The chemical problem at this site is that charged and greasy groups sit side by side. The target, a tRNA dimethylallyltransferase from Candidatus Saccharibacteria, presents helices rich in arginine and lysine, exposed aromatic rings, and a loop carrying both kinds of charge. A 91-residue minibinder has to cover the nonpolar patches while leaving the polar groups satisfied. All structures and binding effects here are computed, and none is an experimental result.

Target sequence: MLEKPVIVIVGPTASGKTGAAIDLAKRISGEIISADSRTIFKGMDIGTAKPTKDECKKIVHYGFDLVEPDERFTVYDWKKYAEEKIDEIRSRGNYPIVVGGTGLYVDALIFDYQFGENKKDCKDRKKMRDGYLVYGIKWESEELRTRIIQREQKMFENPELVQETKRLAHRYDWSLQSMRSNVYQFIWKMINGEISQGEAITLGALDDYHLAKRQMTWFKRNPEIKWCNLESVVDKIIEDLGLKIIK

Starting binder sequence: MSLKDYEVTLESEDGKKIKAKFDDDDELFYTSLDDLPDGEYTLSIDSDDPDPQSKVEIKDGDAEITEQKKAVQQPVDVDKKKNRLRVLVEL

Computed backbone of the complex, before any changes:
């Protein structure tokens, strides 16, 4: 009779939210659903910071590699996908853990957005669904900037990043939003000799910092989010679930 | 790059267009509610999305989306301290 709650972990890019979700999943037998509008694209792996197989640590992840970069995938499509996976995860007796920075995806799920041209349907999505627990990972702006820069530098150390970018550029047009809204545009300029690697890193990190600010602006509007530091969020969730597991 | 290069407009029922300003600190678009008499507006962004419009009702200093299509990703709210309509954009 008691259905397992859906646990939602939000935070800006580079906040450590994915690592926290993996740690939680290992401790409570969870499976992860990514709420990230960049990692849905097949072939955009390194530049979108998808966790590697090793980083996933055998935890099941959903929400990656759903569509090609030139295919449309809307918030309606994501909500439907996420709800299906929540049901599947619960049927296995595991905790559904939604983790991501895409505020519209998260809000569509936790407030049960209804889609259509009916004005009344649009107006009624102010109450959070029962059975959802929502946590956010907070960072001071300068600390988050440092984390973003360090992640960008590490990304450019991966020798496969250039090859990934070349494959994307040979298949897809730069007019696509998926191609322009990620670091690949700067890597392509670097490959063509238009900018240095240092410049590409700087531009990519600046883009990610703009993204992080948008994500925080979005989430700060939601008073239901329980804000935590990265190092305490997993223990807080376990406590709130009533699980008394010694760390 | 930054969303500031996008153009966000509100168009009243009688065809008046208002171009929203961009807030670099919060990464959102805004316009003064002083410039938005009560009524219904069509909210647009000049993105590659073929149907990037929403309907927004302004009434008594509040705002709400009154039409949300599957591809629409521009929620709104009101900053009452600054008397601003704010538009958040997800691309």
């Amino acid at each position: 009779m008691l259905e397992k709650p859906v646990i939602v972990i939000v935070g800006p890019t580079a906040s450590g939210k994915t690592g926290a979700a993996i740690d939680l999943a290992k401790r409570i037998s969870g499976e992860i659903i990514s709420a990230d509008s960049r990692t849905i694209f097949k072939g955009m792996d390194i530049g979108t910071a998808k966790p590697t197989k090793d980083e996933c640590k055998k935890i099941v992840h959903y929400g990656f590699d759903l569509v090609e970069p030139d295919e449309r995938f809307t918030v309606y499509d994501w909500k439907k996908y996420a709800e299906e996976k929540i049901d599947e995860i619960r049927s296995r007796g595991n905790y559904p853990i939604v983790v991501g920075g895409t505020g519209l995806y998260v809000d569509a799920l936790i407030f049960d957005y209804q889609f259509g041209e009916n004005k009344k349907d649009c107006k009624d999505r102010k109450k959070m669904r029962d059975g959802y627990l929502v946590y956010g990972i907070k960072w001071e702006s300068e600390e988050l900037r440092t984390r973003i820069i360090q992640r960008e530098q590490k990304m450019f150390e991966n020798p496969e990043l250039v090859q990934e970018t070349k494959r994307l550029a040979h298949r897809y047009d730069w007019s696509l939003q998926s191609m322009r809204s990620n670091v690949y545009q700067f890597i392509w300029k670097m490959i063509n000799g238009e900018i240095s690697q240092g410049e590409a890193i700087t531009l990519g990190a600046l883009d990610d910092y703009h993204l992080a600010k948008r994500q925080m602006t979005w989430f700060k509007r939601n008073p239901e989010i329980k804000w935590c530091n990265l190092e305490s969020v997993v223990d807080k969730i376990i406590e709130d679930l009533g699980l008394k597991i010694i760390k | 790059m930054s969303l500031k290069d996008y153009e966000v407009t509100l168009e009243s029922e009688d065809g008046k267009k208002i171009k929203a300003k961009f807030d670099d600190d919060d990464e959102l678009f805004y316009t003064s509610l002083d410039d938005l008499p009560d009524g219904e507006y069509t909210l647009s962004i000049d993105s590659d999305d073929p149907d990037p419009q929403s309907k927004v009702e302004i009434k008594d200093g509040d705002a709400e989306i009154t039409e949300q299509k599957k591809a629409v990703q521009q929620p709104v709210d009101v900053d009452k301290k600054k008397n601003r309509l704010r538009v958040l954009v997800e691309l």

Mutations are always in the binder. Each design is built on the running best and compared with it, beginning with the starting sequence.

## Design 1: D48N, D77W, L88M, L91S

Binder D48 and D77 form salt bridges with target R180 and R221, respectively. Binder L88 lies against target W218 and R221, and L91 against target Q177. Changing all four is predicted to be very harmful, and no reliable complex emerges. Losing the acidic partners of those arginines may contribute, but no single mutation can be blamed.

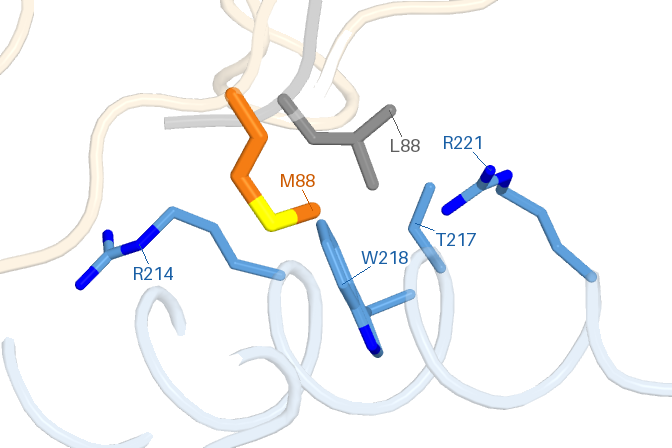
L88M near target T217, W218 and R221, with the old side chain gray, the new one orange and target residues blue. Dashes in these pictures mark polar contacts in a single prediction; the text follows the consensus of the predictions, so the two can differ.

## Design 2: L3A, E27M, K70G, R86L

Binder E27 rests along target H210, K213 and R214, hydrogen bonding to the histidine and pairing with the arginine. Binder L3 also touches target R214, K70 leans on target Y76, and R86 sits near the like-charged target R221. The set is expected to hurt badly, leaving the binder without a clear placement. Any relief from removing R86's charge is probably outweighed by the contacts given up.

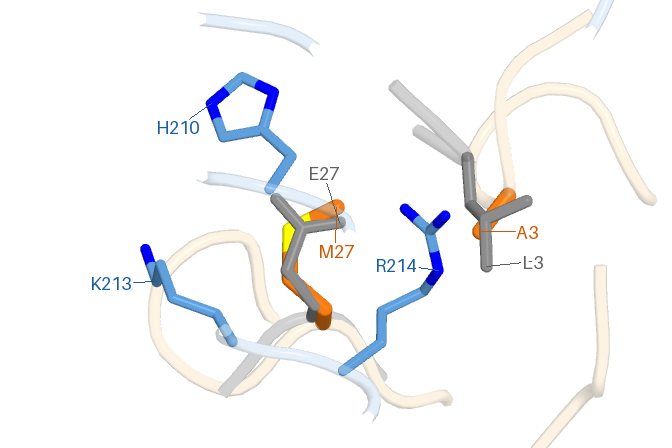
E27M and L3A beside target H210, K213 and R214.

## Design 3: S54I, E67Q, Q68R, V72S

Binder strand residue E67 sits near another acid, target E117, while Q68 makes a main-chain hydrogen bond with target G116. Binder V72 grazes target L104, and S54 has no consistent partner. Together, the mutations are predicted to strengthen binding, and all four enter the running best.

Binder Q67 now hydrogen bonds to target E117. R68 keeps the main-chain bond, lies against target Y113 and F115, bonds to the backbone of target Q114 and pairs with target D124. Elsewhere, binder E57 and E64 gain salt bridges to target K119. Relieved repulsion and arginine's reach are plausible causes, though neither is tested alone here.

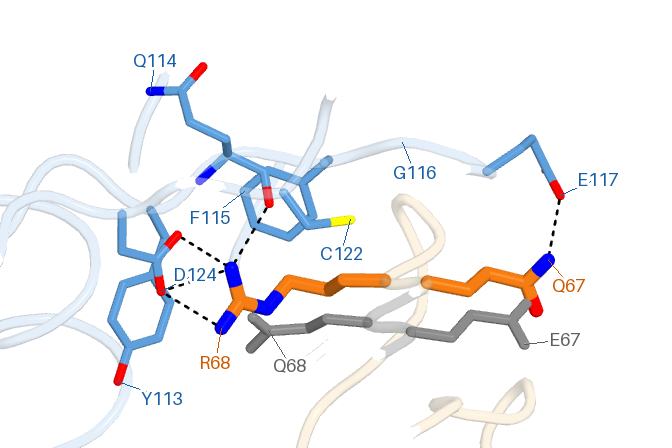
Q68R and E67Q along target Y113 to E117 and D124.

## Design 4: L3A, E27L, L28A, L88M

These positions all face one target helix: binder L3 meets R214, E27 meets H210, K213 and R214, L28 meets T217, and L88 meets W218 and R221. Binding is predicted to weaken sharply, with no dependable pose. Shortening the leucines at 3 and 28 while removing an acid probably leaves that basic helix poorly matched.

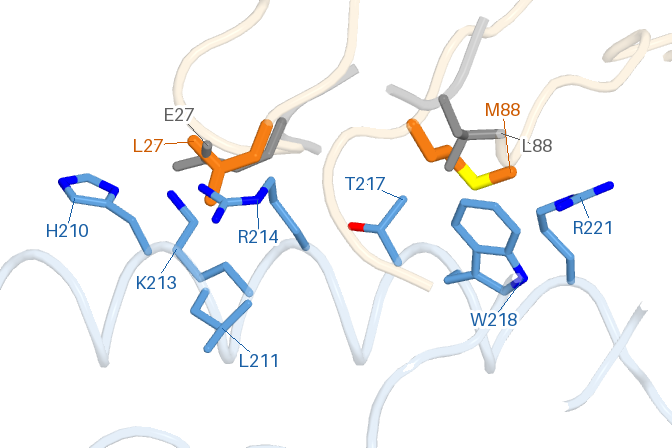
E27L and L88M, laid onto the earlier design's pose, along the target helix from H210 to R221.

## Design 5: I65V

Binder I65, on a strand, sits against target C122. Trimming it by one carbon is expected to hurt. Valine only brushes target C122 and K123, and binder E64 stops packing against target K119, so isoleucine's extra reach seems to keep this edge snug.

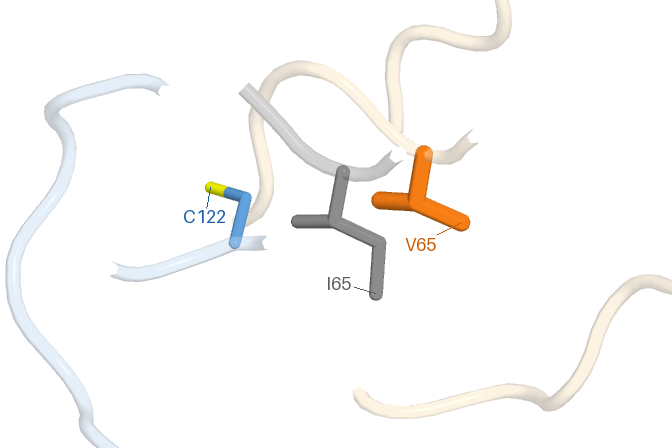
I65V next to target C122.

## Design 6: D24E, P75N, E90K, L91F

Binder D24 has a backbone hydrogen bond with target K213. P75 touches target L104 and W218, E90 touches target L104, and L91 skims target S37 and Q177. This combination is predicted to be very harmful. No trustworthy pose remains to explain why, although a new lysine may be unwelcome at so basic a site.

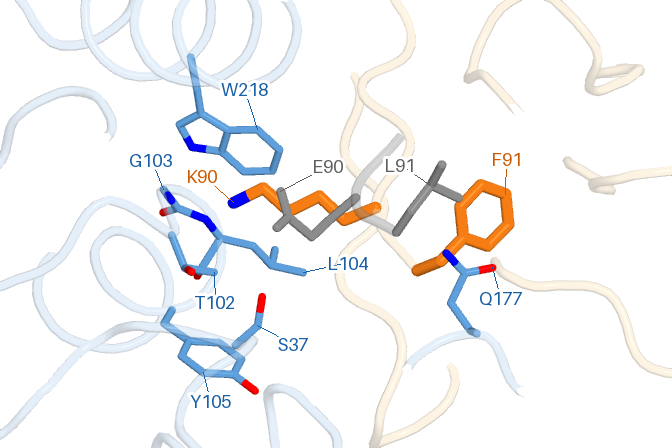
L91F and E90K, laid onto the earlier design's pose, near target S37, L104, Q177 and W218.

## Design 7: L3I, D26A, P50L, E57Y

Binder L3 contacts target R214, D26 has a backbone hydrogen bond with target T217, P50 lightly touches target R72, and E57 pairs with target K119. The changes are expected to hurt severely, and the docking becomes uncertain. Removing acids, including the partner of target K119, is one possible cause among several.

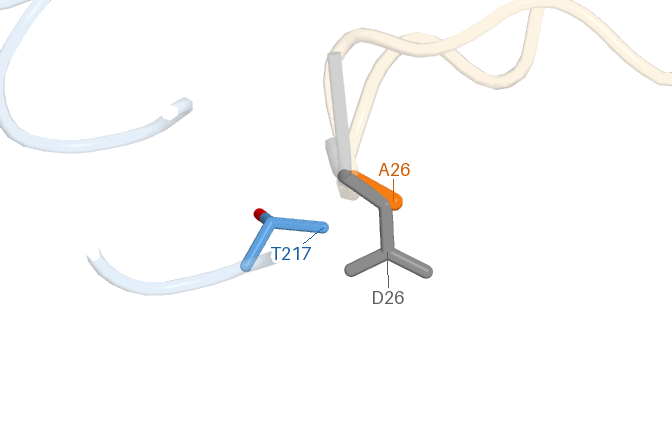
D26A beside target T217.

## Design 8: R68I

Binder R68 engages target Y113, Q114, F115, G116 and D124. Isoleucine here is predicted to weaken binding greatly, and this mutation alone leaves no convincing complex. A short, branched hydrocarbon can supply neither the salt bridge nor side-chain hydrogen bonds, which suggests that arginine anchors this loop.

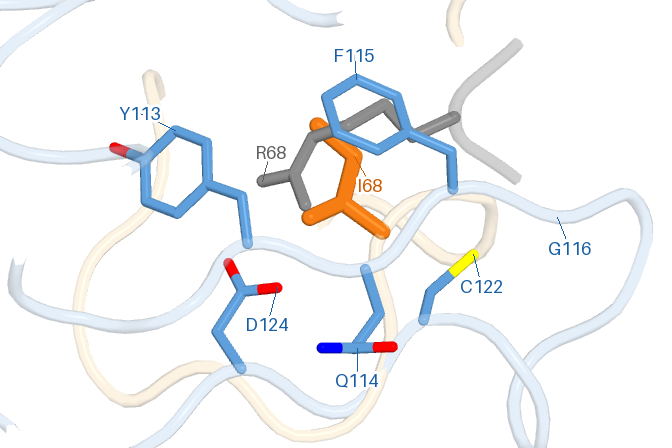
R68I, laid onto the earlier design's pose, by target Y113, F115 and D124.

## Design 9: S2R, A71E, Q73R, L91I

These are all binder loop positions. S2 has no lasting contact, A71 grazes target R72 and T74, Q73 rests on target T74, and L91 skims target S37 and Q177. The group is predicted to be helpful, and the running best takes on all four.

Binder R2 lies against target H210 and hydrogen bonds to it, E71 settles on target T74, and I91 meets target R214. R73 only brushes target L104 and W218. Binder L88 also reaches target T217, and R86 no longer crowds the charge of target R221. The gain may be spread over several of these changes.

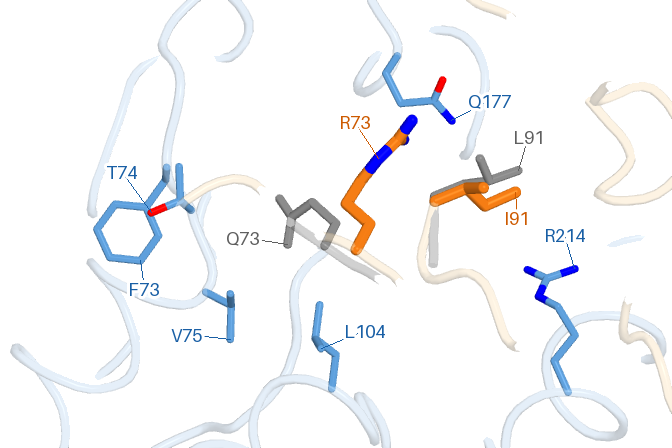
Q73R and L91I among target T74, L104, Q177 and R214.

## Design 10: M1F, Y6S, E27Y, R73F

Binder Y6 hydrogen bonds to target Q177, and E27 lies along target H210, K213 and R214. M1 loosely touches target R180, Q185 and D207, as R73 does target L104 and W218. The result is predicted to be harmful.

Binder Y27 retains the old contacts, F1 finds target R180 and Q185, and F73 finds target L104, Y113 and C122. However, S6 loses its partner and binder R2 leaves target H210. The added aromatic packing apparently fails to repay those losses.

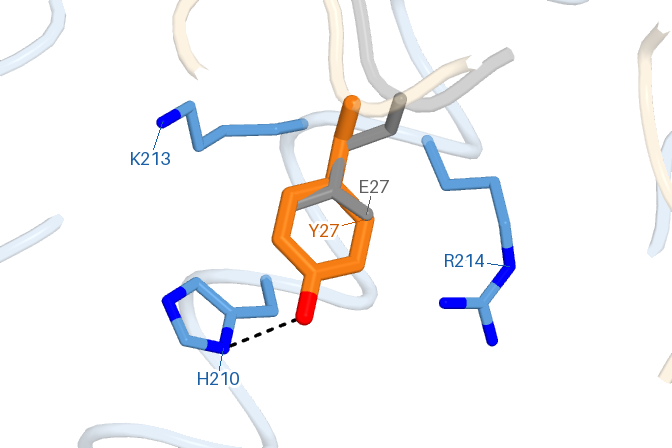
E27Y against target H210, K213 and R214.

## Design 11: R68M, E71K, R86A, L88F

Binder R68 holds the target loop from Y113 to D124, and E71 rests on target T74. R86 is just within reach of target R221, while L88 covers target T217, W218 and R221. Replacing them is expected to hurt a great deal.

Binder F88 keeps leucine's partners, but M68 touches only target C122, and K71 brings positive charge close to target R72. Binder T66 and Q67 also lose hydrogen bonds to the target loop. A loosened loop and new repulsion could both contribute.

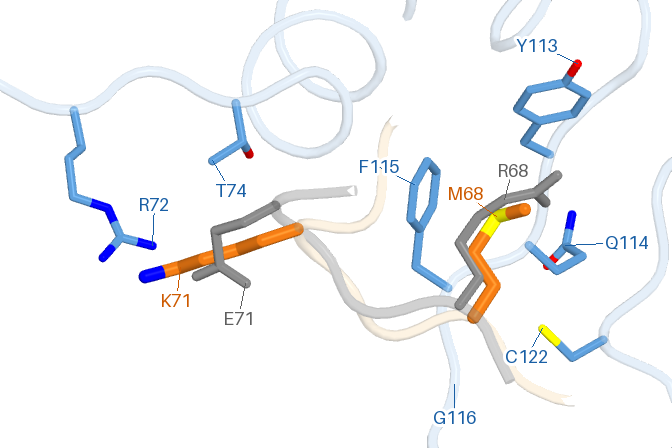
R68M and E71K near target R72, T74, Y113 and C122.

## Design 12: D26Q

Binder D26, in a loop, makes a backbone hydrogen bond with target T217. Glutamine is predicted to be harmless, with no clear gain, so the running best keeps aspartate. The bond survives, suggesting that it does not need a charge here.

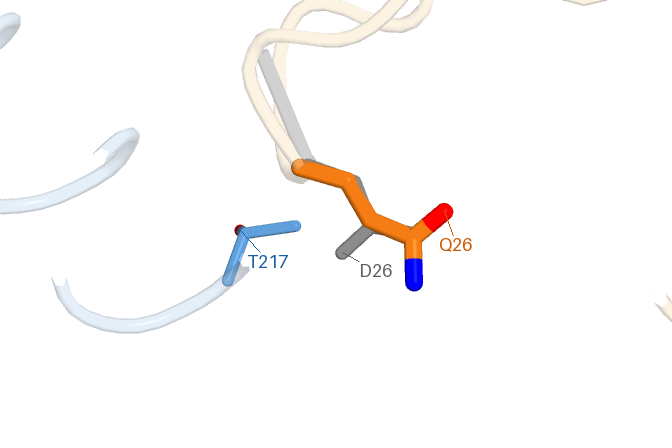
D26Q next to target T217.

## Design 13: R68Y

Binder R68 combines packing on target Y113 and F115 with hydrogen bonds and a salt bridge to target D124. Tyrosine is predicted to weaken binding. It contacts only target C122, and binder E57 and E64 lose their salt bridges to target K119. Like isoleucine and methionine, it lacks the charged, hydrogen-bonding tip that this loop seems to prefer.

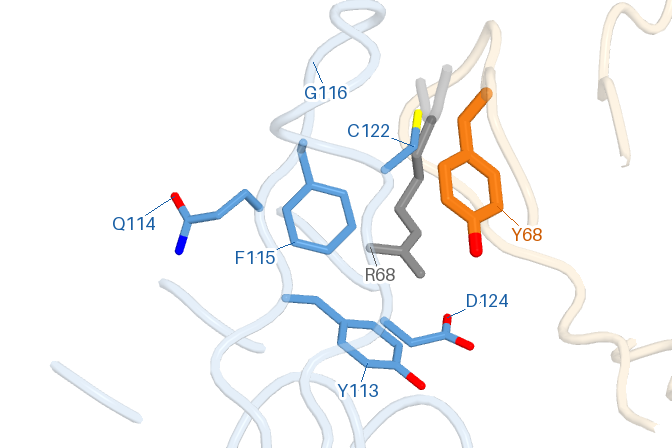
R68Y near target Y113, F115, C122 and D124.

## Design 14: E90Q

Binder E90 hydrogen bonds to target S37 and rests against target T102 and L104. Swapping acid for amide is expected to make little difference, and it is not carried forward. Q90 gives up the hydrogen bond but adds contact with target W218, perhaps an even trade.

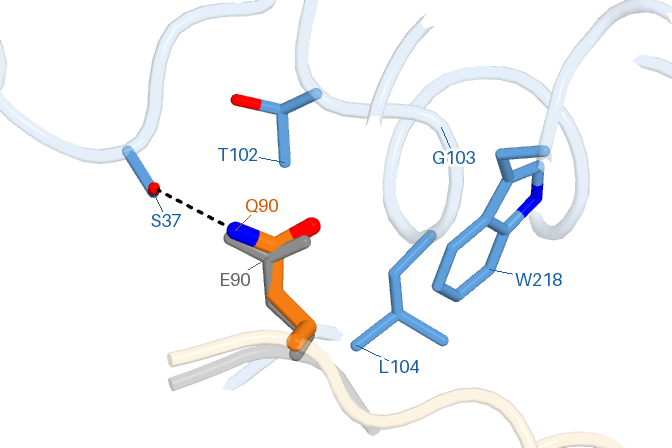
E90Q among target S37, T102, L104 and W218.

## Design 15: D26S

This mutation shortens binder D26, which has the backbone hydrogen bond to target T217. Serine is predicted to be harmful. It still touches target T217, but the bond is gone, and binder R2 leaves target H210, although E27 gains salt bridges nearby. Since glutamine is tolerated, the likelier cause is a shift in the binder loop rather than lost charge.

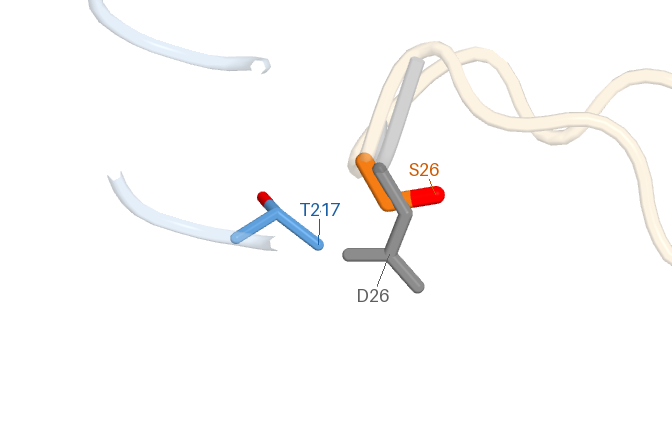
D26S beside target T217.

## Design 16: L88E

Binder L88 extends from a strand onto target T217, W218 and R221. With glutamate there, binding is predicted to weaken dramatically. E88 does form a salt bridge with target R221 and still meets W218, but it loses T217. Stripping water from a carboxylate in this nonpolar spot probably costs more than the ion pair returns.

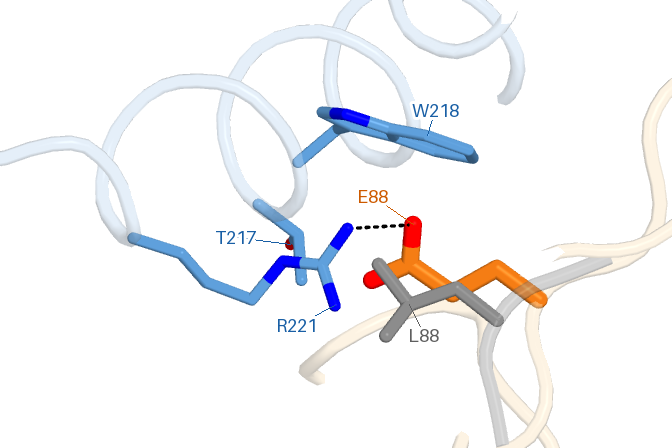
L88E against target T217, W218 and R221.

## Design 17: P75D

Binder P75, on a strand, rests against target W218. Aspartate is expected to help greatly, and this design becomes the running best.

D75 keeps the contact with target W218, hydrogen bonds to target Y113 and forms a salt bridge with target R221. These gains seem to outweigh the repulsion between D75 and target D107, and between binder R86 and target R221. Unlike E88, this acid finds a hydrogen-bond partner as well as an opposite charge. Asparagine appeared here only alongside other mutations in design 6, so it offers no clean comparison.

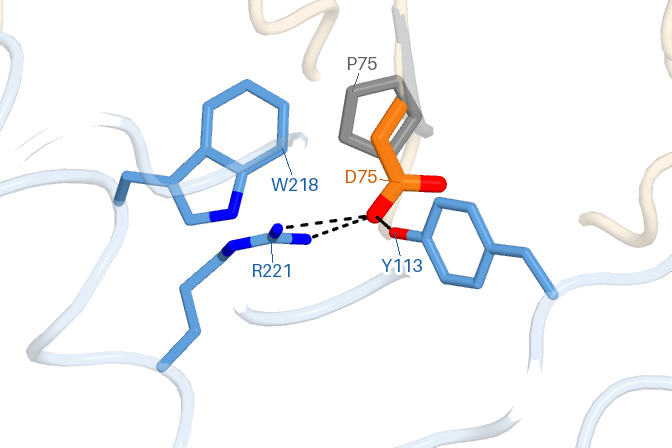
P75D among target Y113, W218 and R221.

## What this target wants

Design 17 is the overall best. It combines the mutations of designs 3 and 9 with P75D, has a confidently modelled interface, and is predicted to bind far better than the start.

Final binder sequence: MRLKDYEVTLESEDGKKIKAKFDDDDELFYTSLDDLPDGEYTLSIDSDDPDPQIKVEIKDGDAEITQRKKESRQDVDVDKKKNRLRVLVEI

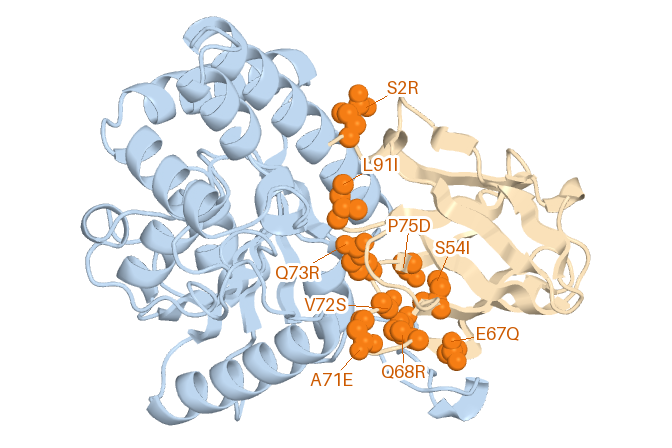
The whole final complex, with the target pale blue, the binder pale orange and side chains that differ from the start as orange spheres.

Along the target loop from Y113 to D124, the predictions favor arginine at binder position 68, isoleucine over valine at 65, and acids facing target K119. Around target W218 and R221, they favor aspartate at binder position 75 and a nonpolar leucine at 88. Binder R2, L3, E27 and L28 cover the rest of that helix, though the evidence for them comes from grouped mutations. Binder positions 26 and 90 accept either their acid or glutamine.

The changes to avoid are replacing binder R68 with a hydrophobic or aromatic residue, shrinking position 26 to serine, and putting an acid at 88. Even on this basic surface, the predictions favor a new salt bridge only when it preserves the packing around it.